# Fitting a nanobody to an archaeal core-binding domain

How can one small protein satisfy a surface that mixes charged, polar and greasy side chains? This site, on an archaeal core-binding (CB) domain-containing protein, spreads all three across helices and a loop. A binder must cover the hydrophobic parts without burying polar groups that have no partner.

The target sequence is: MAEEERKPFVEKCEAILDEFYDYLVDEKSLSERTANSHYQVIHIFNEFLARQTDVGDYSEVTKGIANTYFKQWYRRKVWGGPNIDRISITLKKFFLFLKEKKGIHNKKVLEE

The starting nanobody is: EVQLVESGGGLVQAGGSLRLSCVASGITDGMRSMAWYRQPPGNERDWVATIRPSKTLYADSVKGRFTVSRDNAKNTLYLQMNSLEPEDTATYYCWDLEEIIWGQGTLVTVSS

Folding the sequences together gives this model.
Amino acid sequence: MAEEERKPFVEKCEAILDEFYDYLVDEKSLSERTANSHYQVIHIFNEFLARQTDVGDYSEVTKGIANTYFKQWYRRKVWGGPNIDRISITLKKFFLFLKEKKGIHNKKVLEE
Amino acid sequence: EVQLVESGGGLVQAGGSLRLSCVASGITDGMRSMAWYRQPPGNERDWVATIRPSKTLYADSVKGRFTVSRDNAKNTLYLQMNSLEPEDTATYYCWDLEEIIWGQGTLVTVSS
């Protein structure tokens, strides 16, 4: 049995991810297929944050973590998953959702 | 540490049914996010269904014909496939989204 207890951040991330899926379908009118693709990328992103970083809140995510380290890790570790070209699109949608619906701000990840 | 083994594939005539199984070993809790994907011959993997504790999602092409279920006591994910069509021919994979691992796949061939 793993000794690891779920962190408050991990539990919060699971709930936020469910809300993000519903937001994409209900408010943004995306198909369930497209919303699931975004959902799966963020699920994988949350596992990356939990396993490969010390991040404890989405506001702490740097552009290096989101755009460089996550993409490099994803390319090595995720075989057959969602297309890597969609990662940037998904992360932008997710961080806009965090800002608009959860009051969680991270300008650095949203900037060009 | 976590391993996934798919089974139940085979040759079936159009209109028929198959039930696929995915047995997970090394799992300590059965409330996991898991998915089914399929890879038609010569094509990319395509999403089929995702099961979460709170909801189950299906690709439009399989809604009403395929059903995902699980038996937490056996750590087993199922895919019930009804009204099979030749276009359902593929190697079917289960994916554990939390450990980011795939099974070895099981081949389903639907003949006309």

Every structure and binding verdict here comes from computation, with no experiment behind it. Numbering runs sequentially along each chain rather than by an antibody scheme. Replacements are always in the nanobody, and each round modifies the reference, meaning the best design so far.

## CDR2 and the surrounding loops

Does Ser54Met, in CDR2, impair binding? Yes, binding is predicted to suffer. The serine only grazes target Asp18, and with methionine the complex cannot be modelled reliably. A long, greasy side chain may be ill suited to this acidic edge.

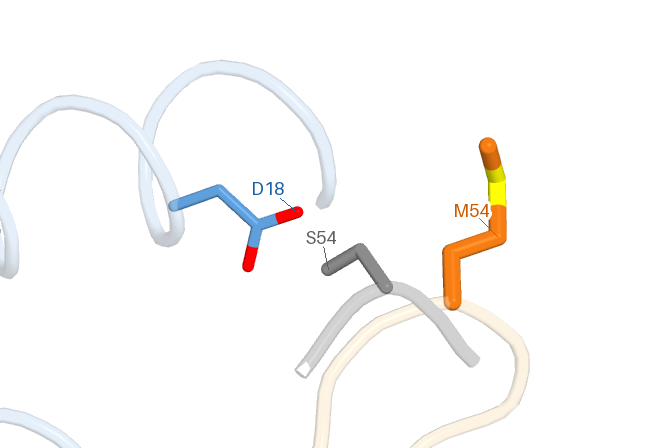
Ser54Met beside target Asp18, with the old side chain gray, the new one orange and target residues blue. Dashes in these pictures mark polar contacts in a single prediction; a bond that most other predictions lack is treated as absent in the text.

Is a variant with Thr28Phe in CDR1, plus Thr50Val and Ser54Ala in CDR2, likely to gain or lose affinity? It is likely to lose some, and its placement becomes uncertain. Thr28 and Ser54 contribute little contact, but Thr50 hydrogen-bonds to target Asn36 and Gln40. Valine lacks the necessary hydroxyl, making it a suspect, though the replacements are not tested separately.

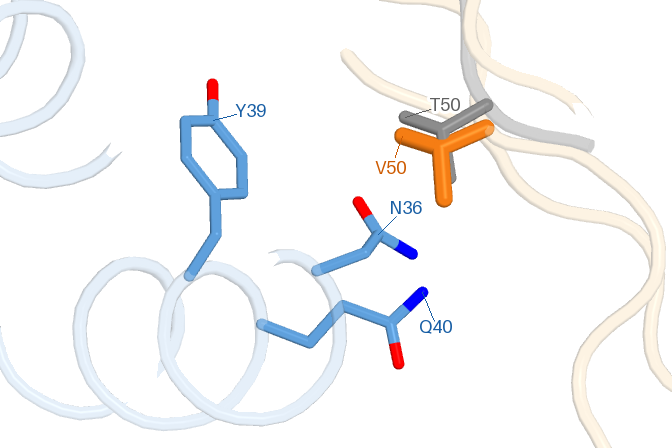
Thr50Val near target Asn36, Tyr39 and Gln40.

What does Lys55Phe, in CDR2, do to binding? It impairs predicted binding. Lys55 forms a salt bridge with target Asp22, whereas the phenylalanine variant finds no convincing position. Either the lost charge or the rigid ring could be responsible.

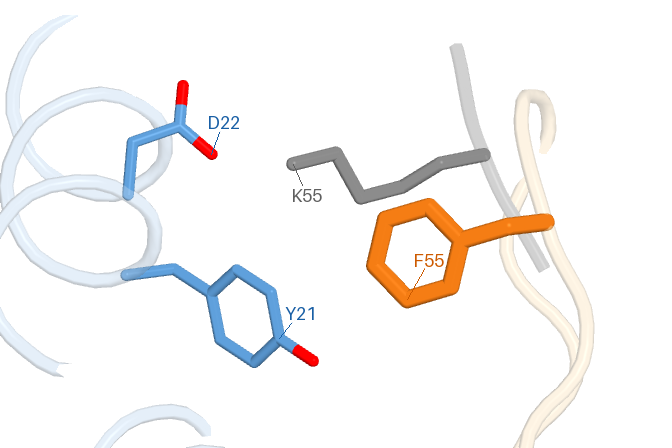
Lys55Phe near target Tyr21 and Asp22.

If we swap in Ala35Met in CDR1, Tyr58Ser in CDR2 and Ile100Lys in CDR3, does the nanobody hold on differently? Yes, it is expected to lose grip, and no dependable arrangement emerges. Ala35 and Tyr58 merely brush target Gln40 and Glu32, respectively, while Ile100 rests on target Ile44, Trp73 and Val78. A charge on that hydrophobic patch is plausibly costly, but the blame cannot be apportioned. The starting design remains the reference.

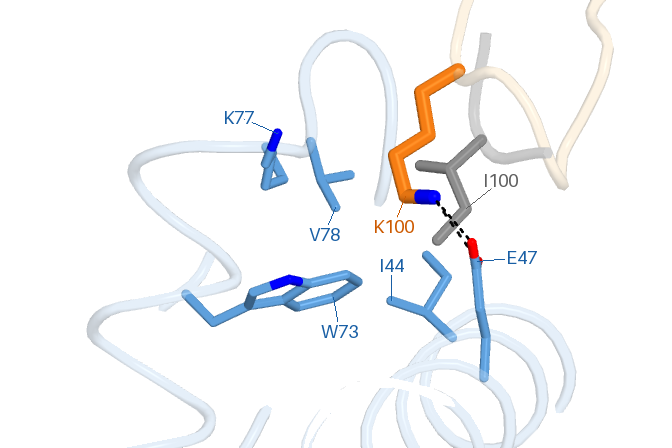
Ile100Lys among target Ile44, Glu47, Trp73, Lys77 and Val78.

## The margins of CDR3 and CDR2

Does Glu98Asn, in CDR3, impair binding? No, it improves predicted binding and enters the reference. The glutamate only skims target His43, Glu47 and Arg51, while the asparagine makes a backbone hydrogen bond to Arg51. Removing a negative charge near Glu47 may also help.

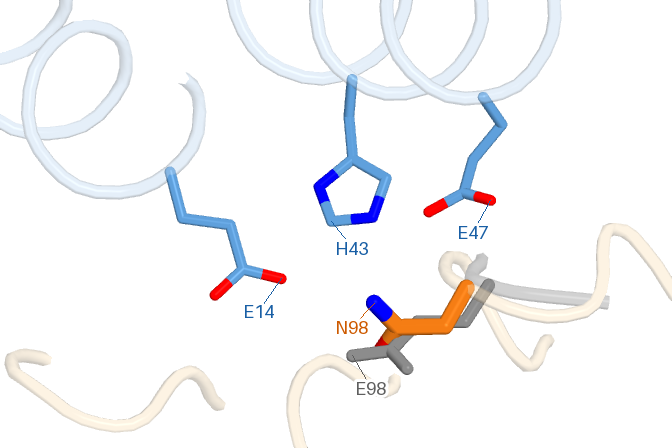
Glu98Asn with target Glu14, His43 and Glu47.

Is Lys55Tyr likely to gain or lose affinity? It is likely to lose a great deal. This CDR2 replacement gives up the salt bridge to target Asp22, and the model cannot settle on a binding mode. Adding a hydroxyl to the ring apparently offers no rescue.

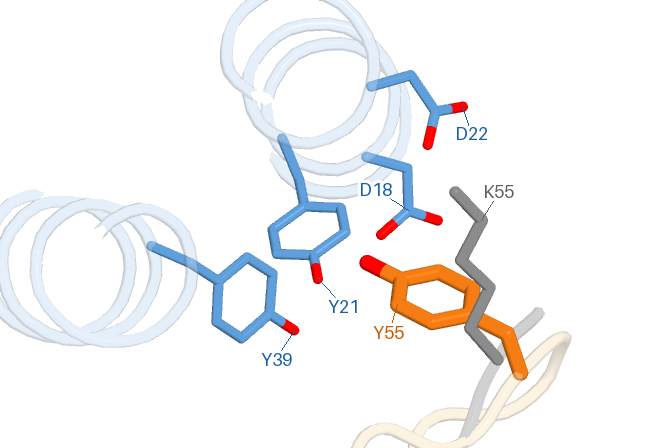
Lys55Tyr laid onto the earlier design's pose, near target Asp18, Tyr21, Asp22 and Tyr39.

What does Tyr58Arg, in CDR2, do? It leaves predicted binding about the same and is not kept. Both side chains make only glancing contact with target Glu32. An opposite charge nearby does not guarantee a salt bridge.

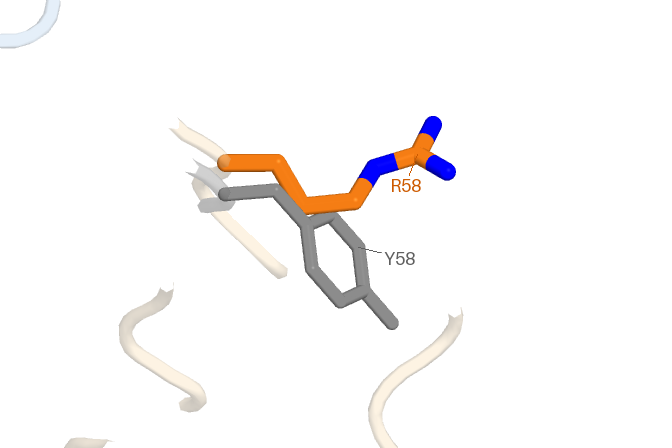
Tyr58Arg, with no target residue close enough to be drawn.

If we swap in Asn98Phe, is the hold any different? Yes, the modelled hold weakens. Asn98 in CDR3 has its backbone hydrogen bond to target Arg51, but the variant has no trustworthy docking position. A large nonpolar ring probably suits these charged surroundings poorly.

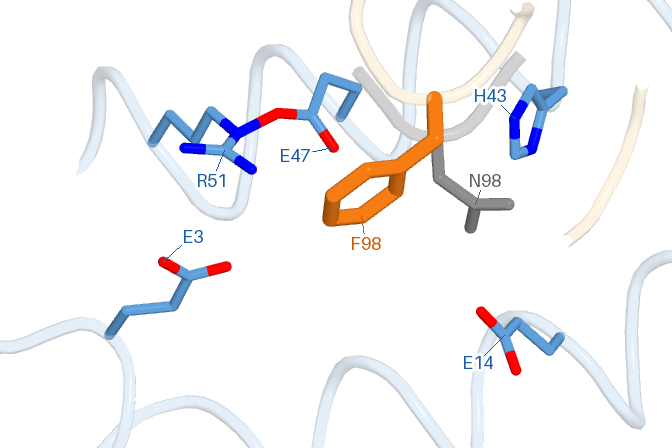
Asn98Phe with target Glu3, Glu14, His43, Glu47 and Arg51.

## Around target Glu14 and His43

Does Ser33Tyr, in CDR1, impair binding? No, predicted binding improves greatly, and this becomes the reference. Serine scarcely reaches target Tyr39 and His43. Tyrosine lies against target His43 and Glu14 and hydrogen-bonds to the latter, suggesting that it fills space the serine leaves empty.

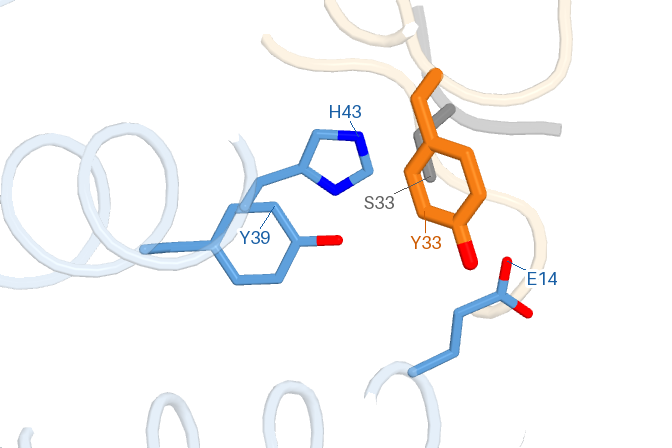
Ser33Tyr with target Glu14, Tyr39 and His43.

Is Leu97Pro, in CDR3, likely to gain or lose affinity? A heavy loss is likely. Leucine sits against target Gln40 and His43, and the proline variant yields no reliable complex. Proline has less reach, lacks a backbone NH and restricts the loop's shape, any of which could matter.

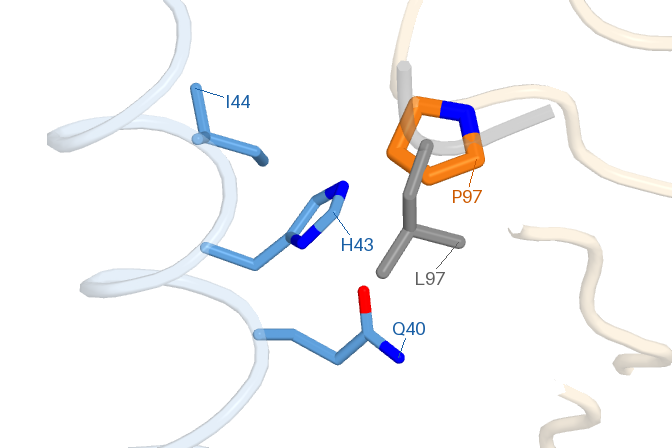
Leu97Pro near target Gln40, His43 and Ile44.

What does Met31Tyr, in CDR1, do to binding? Predicted binding is essentially unchanged, so methionine stays. It has no lasting target contact, and tyrosine only brushes target Glu14. Elsewhere, nanobody Thr50 gains packing with target Tyr39, and Ile100 with target Ile44, without evident benefit.

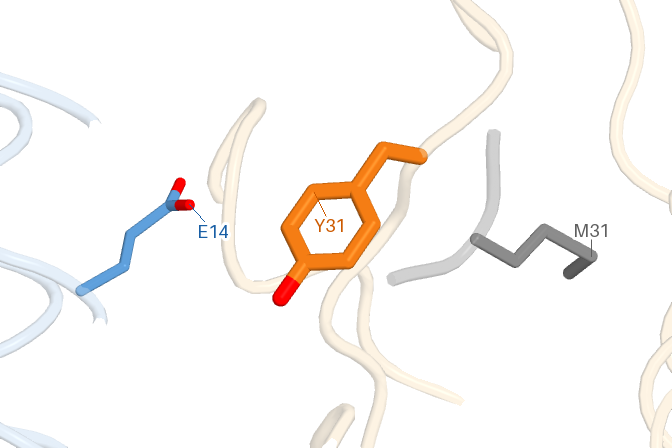
Met31Tyr near target Glu14, with the old binder laid onto the new pose.

## CDR2 and the helix bearing Asp18

If we swap in Ser54Asn, does the hold change? Not really; it is predicted to be much as before, and serine stays. In the current reference, this CDR2 serine hydrogen-bonds to target Asp18. Asparagine makes no consistent contact, and nanobody Arg52 loses its packing with target Tyr21. Both interactions appear dispensable.

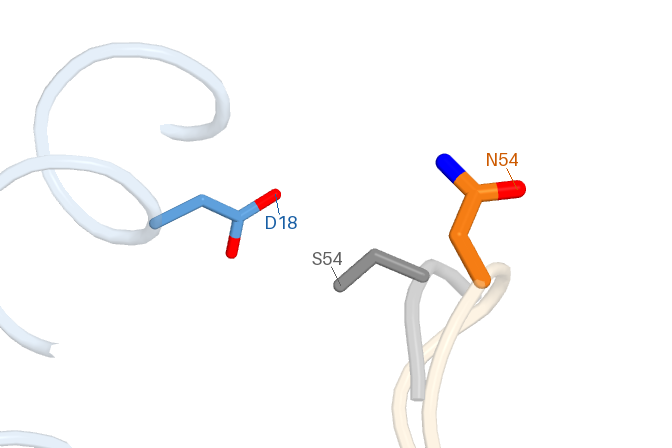
Ser54Asn beside target Asp18.

Does combining Lys55Trp in CDR2 with Leu97Arg and Asn98Gly in CDR3 impair binding? Yes, severely by prediction, with no credible placement for the variant. In the reference, Lys55 now just grazes target Tyr21, Leu97 covers target Gln40 and His43, and Asn98 hydrogen-bonds to His43. The culprit is unknown, although every aromatic ring tried at position 55 accompanies a loss.

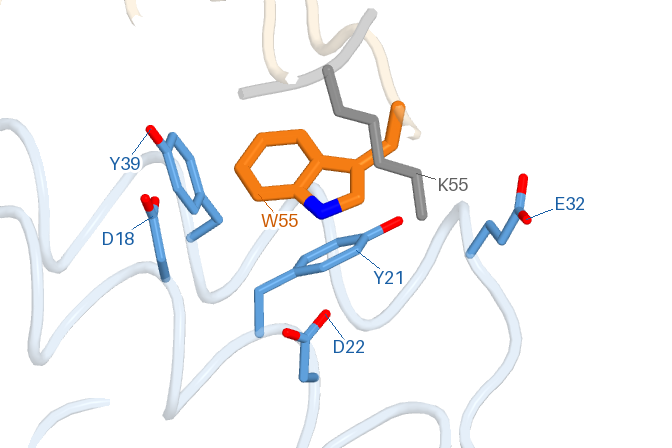
Lys55Trp with target Asp18, Tyr21, Asp22, Glu32 and Tyr39.

Is the CDR2 combination Arg52Gly, Lys55Arg and Leu57His likely to gain or lose affinity? It is likely to gain substantially, and all three carry forward. Gly52 gives up arginine's salt bridge to target Asp18 and its packing with Tyr21 and Tyr39, retaining only a faint touch on Tyr39. Arg55 reaches further than the lysine, lying along target Asp18, hydrogen-bonding to its backbone and forming a salt bridge with Asp22. His57, like leucine, rests on target Tyr21.

The effects spread. Nanobody Tyr33 gains packing with target Tyr39 but loses its hydrogen bond to Glu14. Framework Trp47 gains packing with target Glu32 and a hydrogen bond to Asn36, while Ile100 leaves target Trp73 and Lys77. Shrinking position 52 may let the loop reseat, but no single replacement can claim the gain.

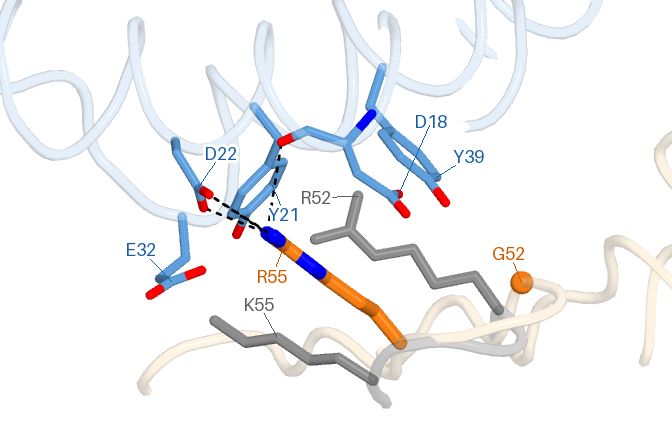
Arg52Gly and Lys55Arg with target Asp18, Tyr21, Asp22, Glu32 and Tyr39.

What do Thr28Ser in CDR1, Arg55Leu in CDR2 and Ile100Leu in CDR3 do together? They enhance predicted binding and join the reference. Position 28 stays out of regular contact. Leu55 trades arginine's polar bonds for packing against target Asp18 and Tyr21, so a positive charge is not essential in this setting. Leu100 keeps target Ile44 and Val78 and adds Trp73 and Lys77. Fuller hydrophobic coverage could explain the gain, though the credit cannot be divided.

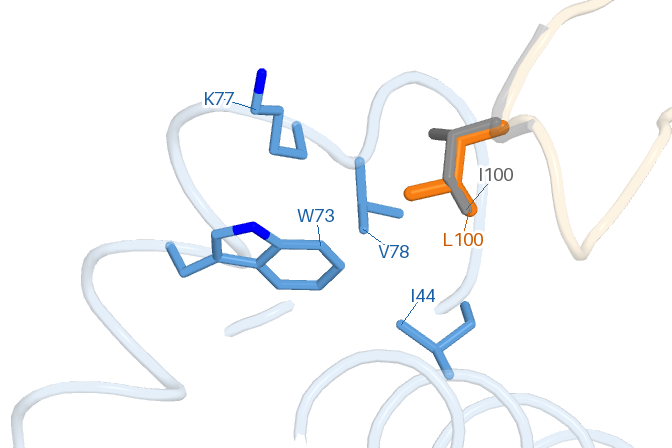
Ile100Leu against target Ile44, Trp73, Lys77 and Val78.

## CDR3, CDR1 and the hydrophobic patch

If we swap in Tyr33Thr in CDR1 with Trp95Phe and Glu99Gln in CDR3, is the hold different? Yes, the computed hold is far weaker. Thr33 keeps target His43 but loses Glu14 and Tyr39. Phe95 keeps target Pro82 but loses Ile44, Val78 and Gly81. Position 99 hardly meets target Arg51 either way.

Nanobody Asn98 gains a hydrogen bond to target Glu47, but Arg45, His57 and Leu100 lose packing with target Trp79, Tyr39 and Lys77, respectively. Shrinking both aromatics probably leaves gaps, though their separate costs are unknown.

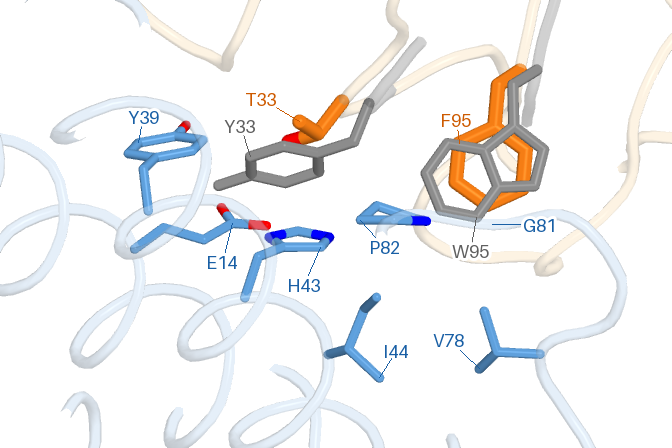
Trp95Phe and Tyr33Thr with target Glu14, Tyr39, His43, Ile44, Val78, Gly81 and Pro82.

Does Asn98Leu, in CDR3, impair binding? Yes, predicted binding falls sharply. Asparagine hydrogen-bonds to target His43 and leans on Glu47. Leucine touches both but cannot make that bond, and a new one from the backbone of nanobody Leu97 to His43 does not compensate. Together with the glutamate and phenylalanine results, this suggests a preference for a neutral, polar side chain.

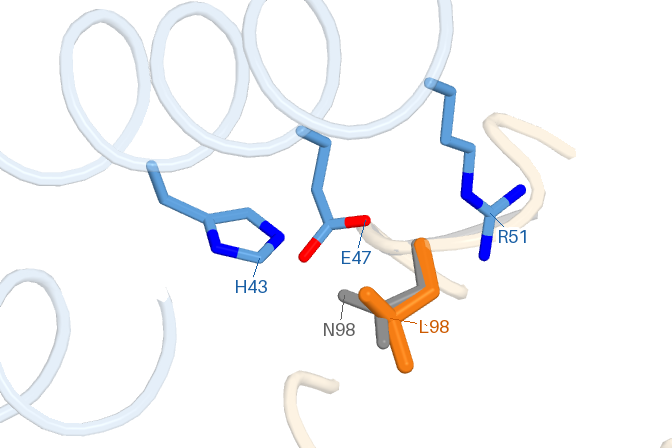
Asn98Leu near target His43, Glu47 and Arg51.

Is Asp29Asn, in CDR1, likely to gain or lose affinity? Probably neither, and it is not adopted. Aspartate has no persistent contact, and asparagine merely skims target Arg51. Nanobody Leu97 gains a backbone hydrogen bond to target His43 while Arg45 loses packing with target Trp79, with little net effect.

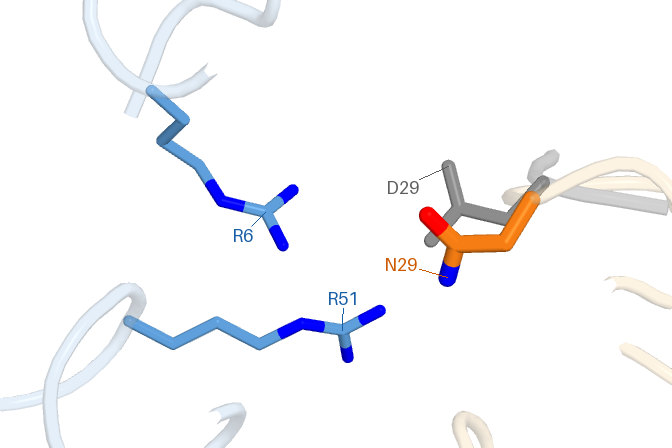
Asp29Asn with target Arg6 and Arg51.

What does Leu100Pro, in CDR3, do to binding? It greatly impairs predicted binding. Leucine spans target Ile44, Trp73, Lys77 and Val78, whereas proline reaches only Val78. Nanobody Trp95 also loses target Ile44 and Val78, and Arg45 loses target Trp79. Proline seems both to uncover the patch and to disturb neighbouring side chains.

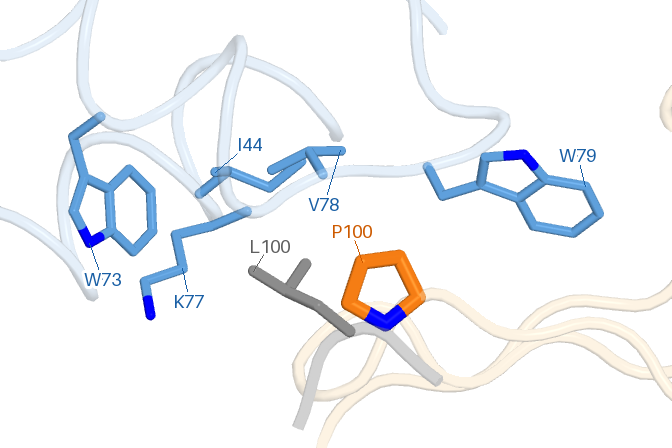
Leu100Pro with target Ile44, Trp73, Lys77, Val78 and Trp79.

## The whole interface

The best design carries Thr28Ser, Ser33Tyr, Arg52Gly, Lys55Leu, Leu57His, Glu98Asn and Ile100Leu. It is predicted to bind far better than the start, with a confidently modelled interface.

Its sequence is: EVQLVESGGGLVQAGGSLRLSCVASGISDGMRYMAWYRQPPGNERDWVATIGPSLTHYADSVKGRFTVSRDNAKNTLYLQMNSLEPEDTATYYCWDLNELIWGQGTLVTVSS

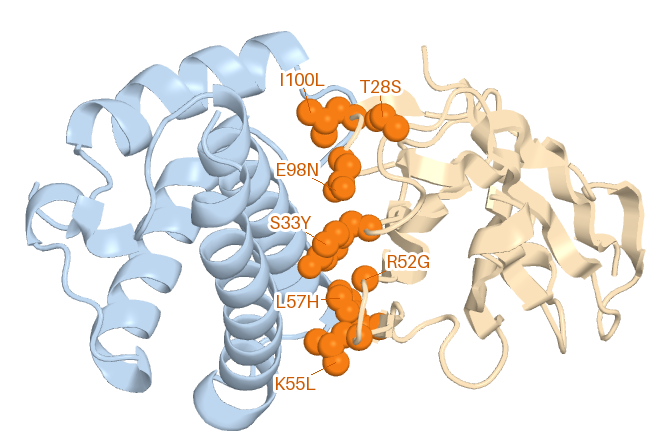
The final complex, with the target pale blue, the binder pale orange and side chains that differ from the start as orange spheres.

What does this target want from a binder? The predictions favor substantial hydrophobic side chains over its Ile44, Trp73 and Val78 patch, supplied by nanobody Trp95 and Leu100. Around target His43, they favor a large aromatic at 33, leucine at 97 and a neutral hydrogen-bonding residue at 98. In CDR2, they favor Gly52, Leu55 and His57 in combination, covering target Asp18, Tyr21 and Tyr39.

The model also retains hydrogen bonds from nanobody Tyr37, Trp47 and Thr50 to target Asn36 or Gln40. Framework Arg45 and Trp102 rest on target Trp79, while Asp46 and Lys63 pair with target Arg33 and Glu32, respectively. Of these supports, only Thr50 is varied, and never alone.

The predictions disfavor proline at 97 or 100, aromatic rings at 55, methionine at 54 and nonpolar side chains at 98, while the replacements tried alone at 29, 31 and 58 offer little.